# Editing a nanobody against a DinB family protein

The target was a DinB family protein from Pseudomonadota, and the site posed a problem of mixed chemistry. Nonpolar side chains lay among charged ones on a helical surface, with a loop and the C-terminal tail nearby. A binder had to cover the greasy parts without shutting the charges away from water or a partner.

Target sequence, possibly one domain of the protein: MISPEYAQLLARYNRWMNDKMYAASEQLSDAERKADRGAFFKSIHSTLNHLVWGDAMWLARFTKGTALERSMPTTPGNVDVHAEWDALKAARIKLDDELMIWAGSLDAVWLASDFSWYSGLTKSTRNGPAWQSVTHMFNHQTHHRGQVTTLLVQQKIDLGATDLIMLPQQSDISAA

Starting nanobody (VHH), 112 residues: EVQLVESGGGLVQAGGSLRLSCVASGITLSNNVMAWYRQPPGNERDWVATIFKDLTLYADSVKGRFTVSRDNAKNTLYLQMNSLEPEDTATYYCWDFQGKIWGQGTLVTVSS

Backbone model:
């Protein structure tokens, strides 16, 4: 079981890390970002595309039928949704804003509730507590960000701190 | 107890502007995901805009014309509506996602 506050923390961490990761990746040329480096999704560019795809897929599942509903991705998870770097960056920024708002809207009743979603991998409907699928989305983010971090370090690019405990505090609006 | 009270609705000509207010009690607005919805006559409620901290989202039909904002000192949510069209005629409601609470609504009528 996770709390809404836990999900909000991980959404903030995701945005913080993506800001750094995309700024670091910007230091490379387009060809360097797209070069096959032997990673699971080959390159930096394709791994970042997969991250956008995965977050968009899960967010669409979580928001179906709500005011926050977004469209389900129409492409497979191993296809670069955004071939162009500028489009990929814009998509990541928009998605992180959506994830932050979505995480802010969560409540403990929904997180404990039964959640159903169709898995293209198993070709079946899966069921379980919503909090488990939310945990998976954040775990998936960290897993693939770790792959990108490795690729960037191999290109001699330093992201700085990646530890969640180093996440900057939110603005002073919490004083109210 | 949590209460949301909308005001600022009225009759306005097409192309005009209105500012709606939603005053909250029993919650601190800056901590919650808040939204505006509207219900056109004889239709279902449609989402209009959402605000959480400094983040905002808008329905495509109002993007560029409507602005959601808040005043933390007054614990009040606003919807600034510009370039109003007859299709914007509806009862407007504020919504608290965490509290699952609606306001009473305020009627906006846009005449051609």
């Amino acid at each position: 079981m996770i709390s809404p506050e836990y999900a909000q923390l991980l959404a903030r961490y995701n945005r913080w890390m993506n800001d750094k990761m995309y700024a670091a990746s910007e230091q490379l040329s387009d060809a360097e970002r797209k070069a096959d480096r032997g990673a699971f999704f080959k390159s930096i560019h394709s791994t970042l595309n997969h991250l956008v795809w995965g977050d968009a897929m899960w967010l669409a599942r979580f928001t179906k039928g709500t005011a926050l509903e977004r469209s389900m991705p129409t492409t497979p998870g191993n296809v670069d949704v955004h071939a162009e770097w500028d489009a990929l960056k814009a998509a990541r920024i928009k998605l992180d804003d959506e994830l932050m708002i979505w995480a802010g809207s969560l409540d403990a009743v929904w997180l404990a509730s039964d959640f159903s979603w169709y898995s293209g991998l198993t070709k079946s409907t899966r069921n379980g507590p919503a909090w488990q699928s939310v945990t998976h989305m954040f775990n998936h983010q960290t897993h693939h960000r770790g792959q990108v971090t490795t690729l960037l370090v191999q290109q001699k690019i330093d992201l700085g701190a990646t530890d969640l405990i180093m996440l900057p505090q939110q603005s002073d609006i919490s004083a109210a | 107890e949590v209460q949301l009270v909308e005001s600022g609705g009225g009759l306005v000509q097409a192309g005009g502007s209105l500012r709606l207010s939603c005053v909250a009690s029993g919650i601190t607005l800056s901590n919650n995901v808040m939204a505006w919805y509207r219900q056109p006559p004889g239709n279902e409620r449609d989402w209009v805009a959402t605000i959480f901290k400094d983040l905002t989202l808008y329905a495509d039909s109002v993007k560029g014309r409507f602005t959601v904002s808040r005043d933390n000192a007054k614990n009040t949510l606003y919807l600034q509506m510009n370039s109003l069209e007859p299709e914007d005629t509806a009862t407007y409601y504020c919504w608290d996602f965490q509290g699952k609470i609606w306001g009473q609504g305020t009627l906006v009528t846009v005449s051609s």

All structures and binding outcomes here were predicted by a model, and none was measured. Residues are numbered sequentially along each chain, without an antibody numbering scheme.

In the starting model, the binder's CDR2 residues F52, L55 and L57 covered the target helix around I101, and its K53 hydrogen-bonded to target Q170. Binder V33, in CDR1, rested against target G104 and S105. Framework Y37 and W47 met target A67, as did F97 of CDR3. Also in CDR3, Q98 hydrogen-bonded to the backbone of target G104, and K100 paired with target D107. A script chose the edits, and each step was built on the running best and compared with it.

## Step 1: Q98N

Q98N, in CDR3, was superior to the starting design by the score and became the running best. Asparagine kept the hydrogen bond that glutamine had made to the backbone of target G104, while binder F97 lost contact with target S105. The contacts showed no obvious gain, but a shorter amide may have made the same bond with less flexibility to give up.

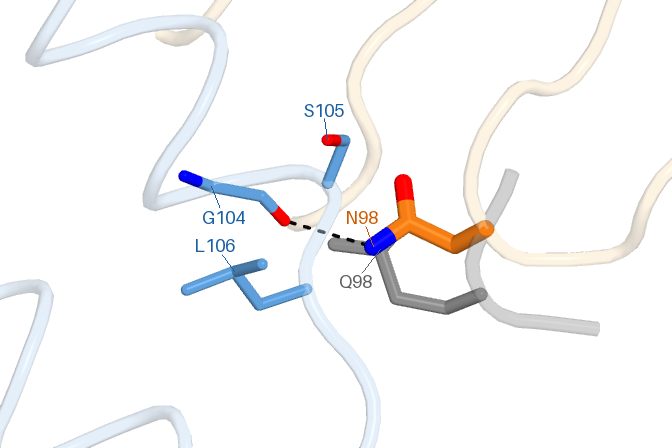
Q98N beside target G104, S105 and L106, with the old side chain gray, the new one orange and target residues blue. Only one of the repeated predictions is pictured each time, with dashes for its possible hydrogen bonds; some don't hold up in repeat predictions, and the text doesn't count them.

## Step 2: F52D/F97W

By the score, F52D/F97W was far inferior, and it was discarded. Binder F52 had covered target M100, I101 and G104, and binder F97 had lain against target A67 and L68. The model could not place the variant reliably, so there were no new contacts to read. A carboxylate on a nonpolar patch and a bulkier ring at the loop were both plausible causes.

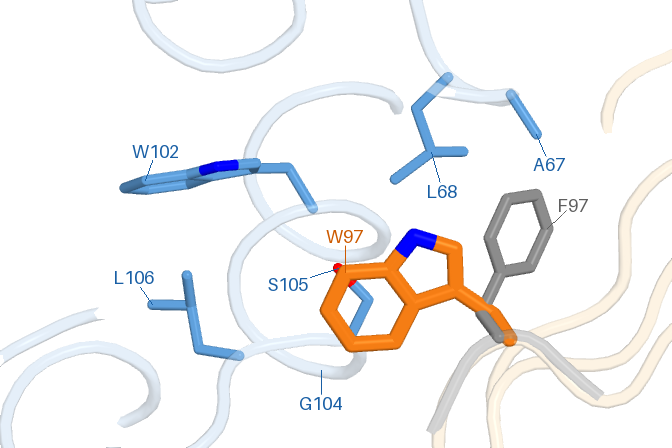
F97W, laid onto the earlier design's pose, near target A67, L68 and S105.

## Step 3: V33N/L55D

V33N/L55D also proved far inferior by the score, leaving the running best unchanged. Binder V33 had contacted target I101, G104 and S105, and binder L55 had contacted target M100 and I101. The variant's position on the target was uncertain. Both edits put polar groups against nonpolar surface, and the aspartate may also have been repelled by target D97, but their effects could not be separated.

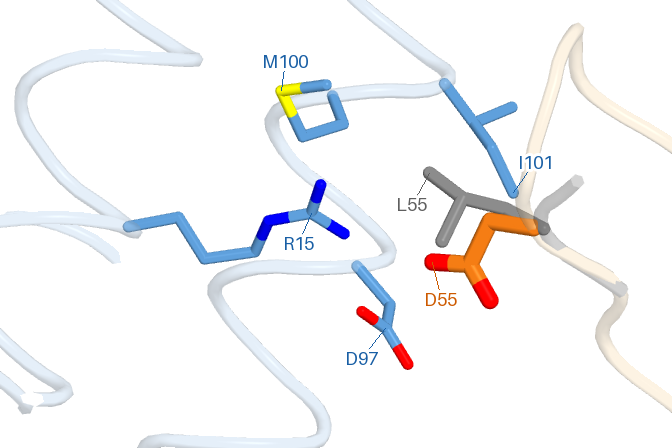
L55D, laid onto the earlier design's pose, with target R15, D97, M100 and I101.

## Step 4: V33Y/N98R

The pair V33Y/N98R was set aside as far inferior by the score. No dependable binding geometry emerged to replace the valine's contacts with the target helix or the asparagine's hydrogen bond to target G104. Glycine has no side chain and lets a partner come very close, so either large replacement could have crowded this spot.

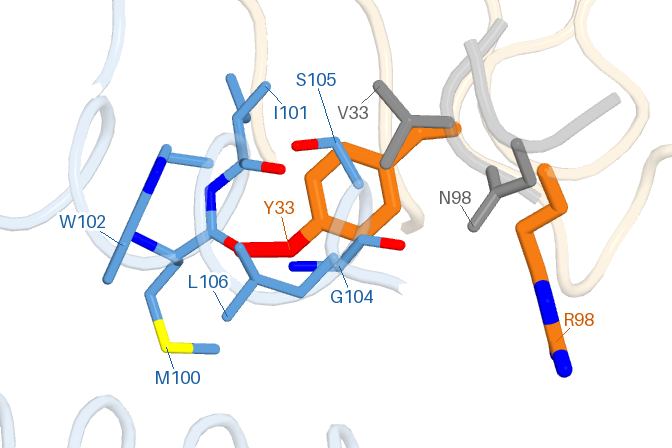
V33Y and N98R near target I101, G104 and S105.

## Step 5: K53Y/F97W

K53Y/F97W came out far inferior by the score and was dropped. Binder K53 had only grazed target Q170, whereas binder F97 had sat against target A67 and L68. Again the model found no convincing placement. Tryptophan at binder position 97 had now appeared in two such variants, which suggested that it was too large, although it was never tested alone.

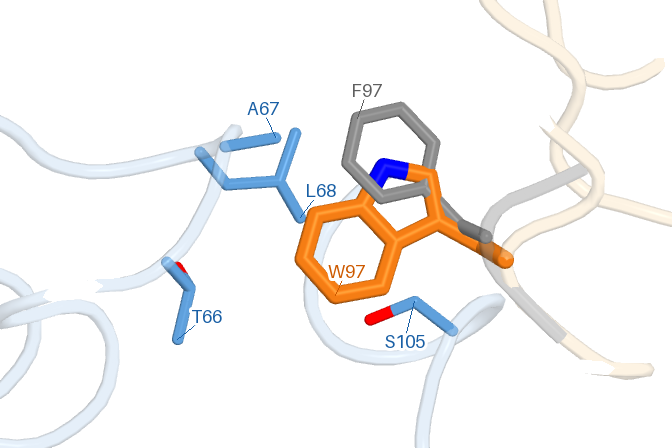
F97W beside target T66, A67, L68 and S105.

## Step 6: F97Y

F97Y was about level with the running best by the score and was not kept. Tyrosine preserved the ring's contacts with target A67 and L68, and its hydroxyl added a hydrogen bond to the backbone of A67. That bond may only have repaid the cost of taking the hydroxyl out of water.

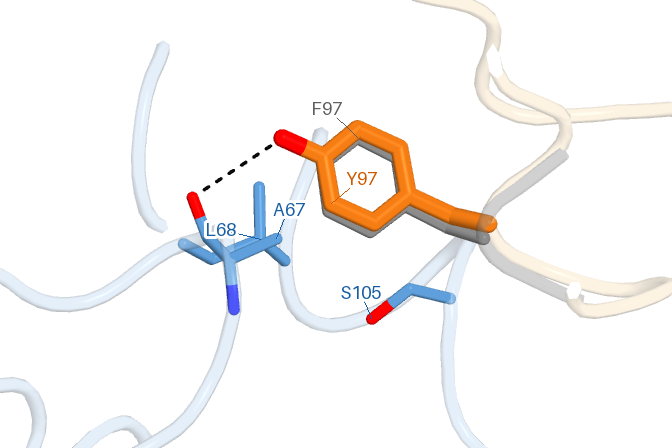
F97Y with target A67, L68 and S105.

## Step 7: K53H

The score hardly distinguished K53H from the running best, so lysine stayed in CDR2. It had brushed target Q170, and histidine brushed both Q170 and S174. Such light contacts with the target's tail probably contributed little with either side chain.

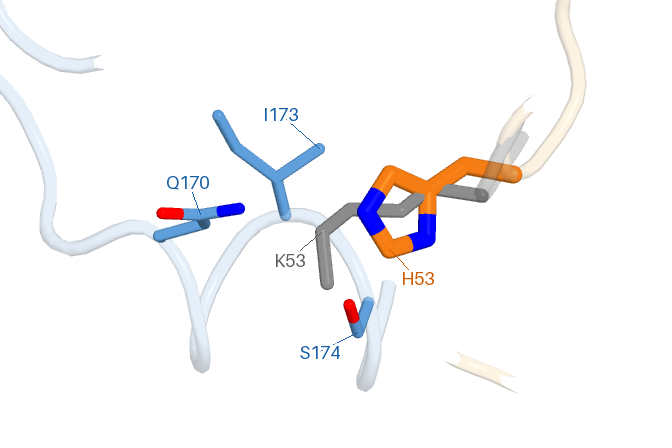
K53H near target Q170, I173 and S174.

## Step 8: L57R

With L57R, the design was neither superior nor inferior by the score, and the edit was not adopted. Leucine in this CDR2 position had touched target I101. Arginine kept that contact and reached target E98, though without forming a salt bridge. Its long hydrocarbon stem could plausibly stand in for leucine.

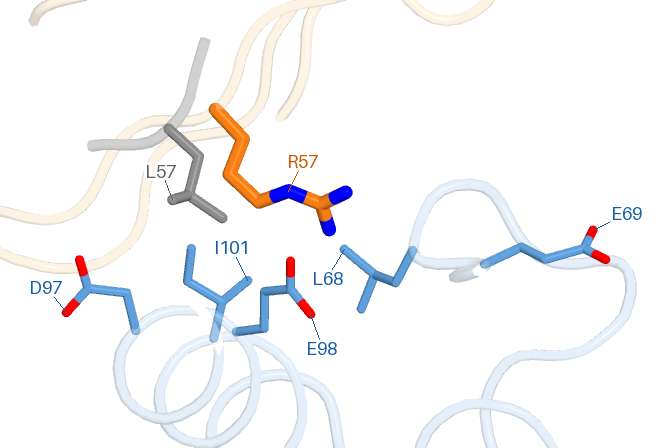
L57R near target D97, E98 and I101.

## Step 9: L57I

L57I left the score essentially unchanged, and leucine was retained. Both isomers rested on target I101. Together with the arginine result, this suggested that binder position 57 could supply its nonpolar contact through side chains of several shapes.

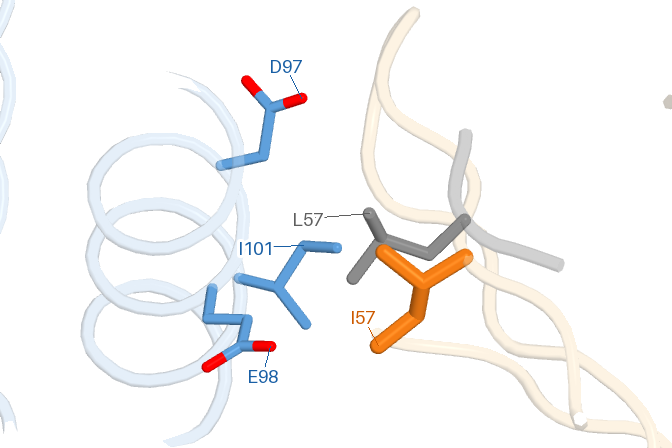
L57I with target D97, E98 and I101.

## Step 10: L55F

L55F roughly tied with the running best by the score and was not carried forward. Phenylalanine kept leucine's contacts with target M100 and I101 and extended to target R15 and D97. Elsewhere, the salt bridge from binder K100 to target D107 disappeared. Covering more of the target brought no net predicted benefit.

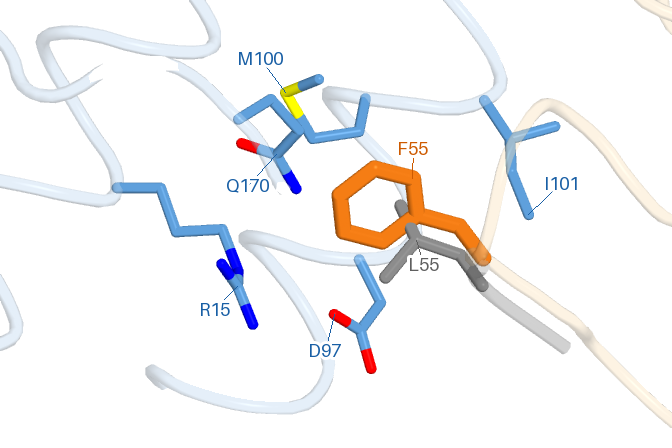
L55F among target R15, D97, M100, I101 and Q170.

## Step 11: L55A

L55A was far superior by the score and became the running best, joining Q98N. Leucine had contacted target M100 and I101. Alanine, though smaller, contacted both and target D97 as well, and the nanobody shifted on the target. Binder D54 gained a salt bridge with target R15, binder K53 settled against target Q170, and binder F52 exchanged target M100 for Q8. The bridge between binder K100 and target D107 was lost.

The likely explanation was that leucine, like phenylalanine, had held CDR2 away from the helix. A methyl group could let the loop seat more closely and bring neighboring residues within reach of partners.

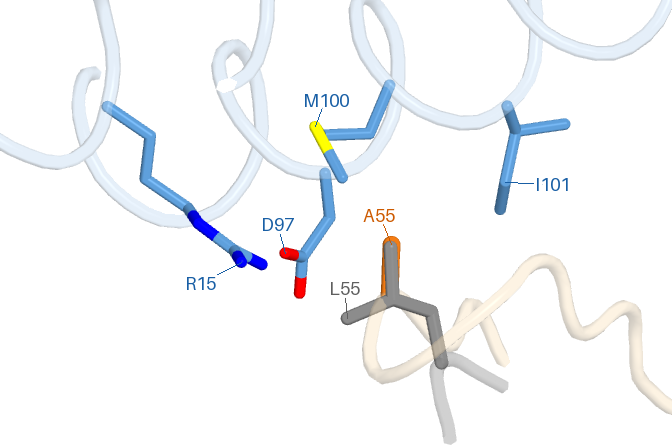
L55A with target R15, D97, M100 and I101.

## Step 12: N31R

N31R made no appreciable difference by the score and was left out. Neither asparagine nor arginine at this CDR1 position had a persistent contact with the target, so the added charge probably faced solvent. Binder N72 lost its contact with target D172, at no evident cost.

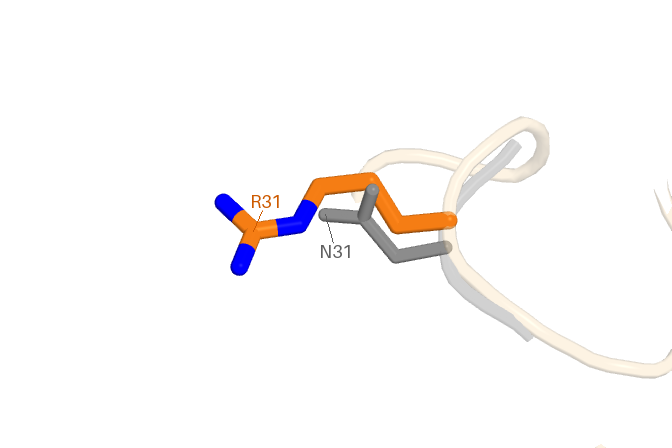
N31R, with no target residue close enough to be drawn.

## Step 13: V33L/I51T

V33L/I51T was inferior by the score, and the running best stood. Leucine reached the same target residues as valine, I101, G104 and S105. In CDR2, a faint contact from isoleucine to target S174 gave way to a faint one from threonine to target I101. Binder K53, T67 and N72 lost their contacts with target Q170, A176 and D172, respectively. Either edit might have tilted the binder away from the tail.

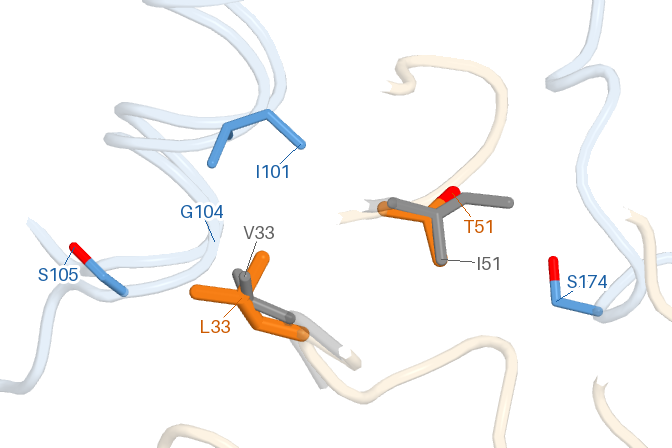
V33L and I51T near target I101, G104, S105 and S174.

## Step 14: K53L/N98Q

Judged by the score, K53L/N98Q was inferior, and it was rejected. Leucine lay against target Q170 as lysine had, and glutamine kept the hydrogen bond to target G104. However, binder V33 lost target I101, and binder T67 and N72 lost the tail. The result agreed with the preference for asparagine in step 1, though K53L may have contributed.

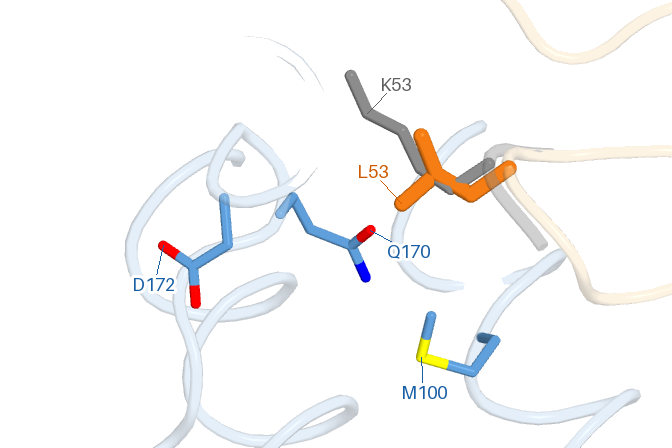
K53L near target M100, Q170 and D172.

## Step 15: V33F/I51V

V33F/I51V turned out far inferior by the score and went no further. Binder V33 had fitted against target I101, G104 and S105, while binder I51 had only skimmed target S174. The variant could not be positioned with confidence. The ring was the likelier cause, since every variant that enlarged binder position 33 had lost ground, but each had carried a second edit.

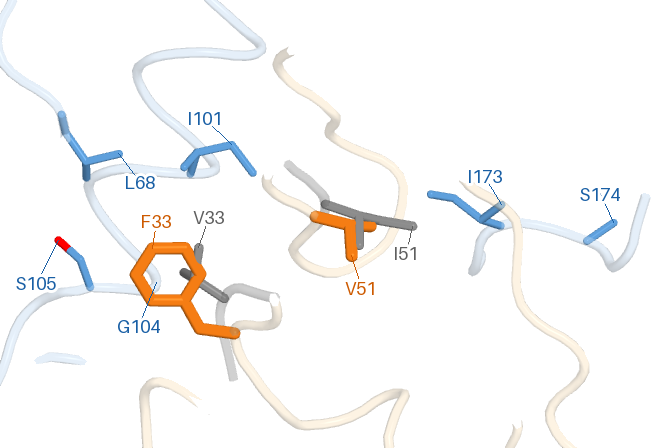
V33F and I51V near target I101, G104, S105 and S174.

## Step 16: A55Y

A55Y was far inferior by the score, so alanine remained. Tyrosine kept alanine's contacts with target M100 and I101, but touched target R15 in place of D97. The salt bridge from binder D54 to R15 broke, binder F52 moved from target Q8 back to M100, and binder T67 lost target A176. This single edit undid much of the rearrangement in step 11, supporting the inference that bulk here kept CDR2 from seating.

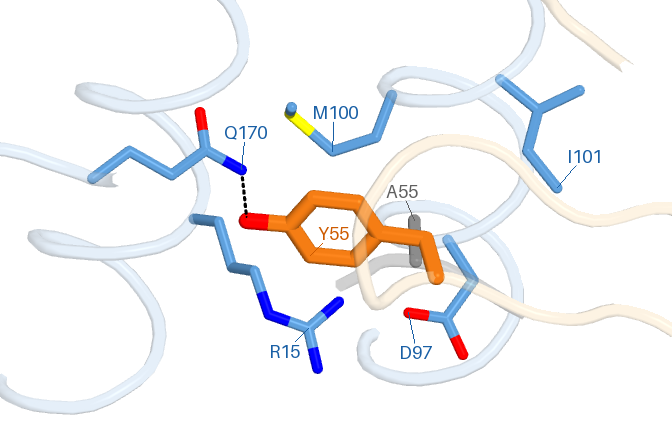
A55Y among target R15, D97, M100, I101 and Q170.

## Step 17: W95F/F97I

W95F/F97I, both in CDR3, was superior by the score and became the running best. Binder position 95 had no lasting target contact with either ring. At binder position 97, phenylalanine had lain against target A67, L68 and S105, whereas isoleucine only grazed the last two. Binder T67 also lost target A176. The contacts did not explain the gain. Smaller side chains may have eased the fit of CDR3, but neither edit was tested alone.

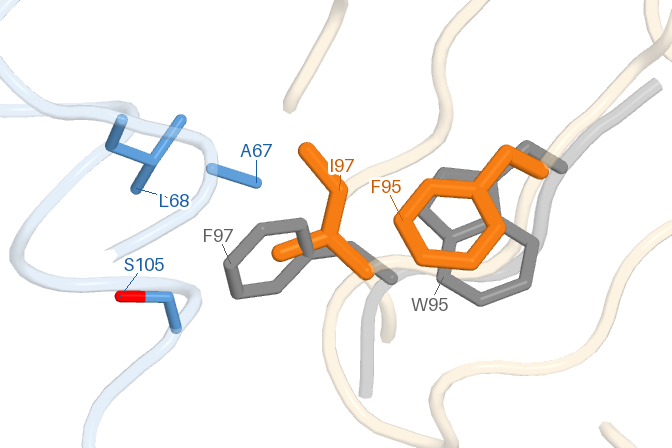
F97I and W95F with target A67, L68 and S105.

## The final design and what the target wanted

The best design overall carried L55A/W95F/F97I/Q98N and was far superior to the start by the score, with a confidently predicted interface.

Final sequence: EVQLVESGGGLVQAGGSLRLSCVASGITLSNNVMAWYRQPPGNERDWVATIFKDATLYADSVKGRFTVSRDNAKNTLYLQMNSLEPEDTATYYCFDINGKIWGQGTLVTVSS

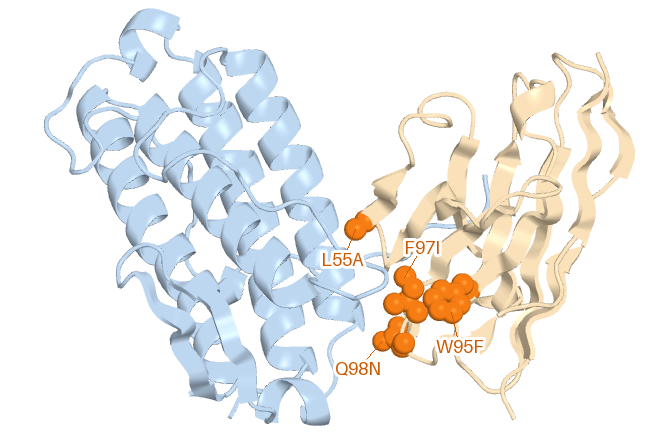
The whole final complex, with the target pale blue, the binder pale orange and side chains that differ from the start as orange spheres.

The predicted interface centered on target I101, which was surrounded by binder V33, T50, F52, A55 and L57. Binder N98 hydrogen-bonded to the backbone of target G104, and binder D54 paired with target R15. The framework held the target's tail: binder R70 formed a salt bridge with D172 and a backbone hydrogen bond with A175, N72 hydrogen-bonded to D172, Y78 lay against A175, and R19 bonded to the backbone of A176. Those framework residues and D54 were never edited, so their individual importance was untested.

The predictions favored a close fit to the helix. The clearest preferences were a very small side chain at binder position 55, which appeared to let D54 reach its partner, and a short amide at 98. Less directly, they favored keeping a compact nonpolar residue at 33 and phenylalanine at 52, and using isoleucine at 97 together with phenylalanine at 95. Binder position 57 accepted several side chains able to touch target I101, position 53 accepted lysine or histidine, and position 31 was indifferent to arginine.

The predictions argued most directly against bulk at binder position 55. Paired edits also cautioned against larger or polar residues at 33, aspartate at 52 or 55, tryptophan at 97 and arginine at 98. On this target, an extra contact often left predicted binding unchanged, while each improvement came with smaller side chains.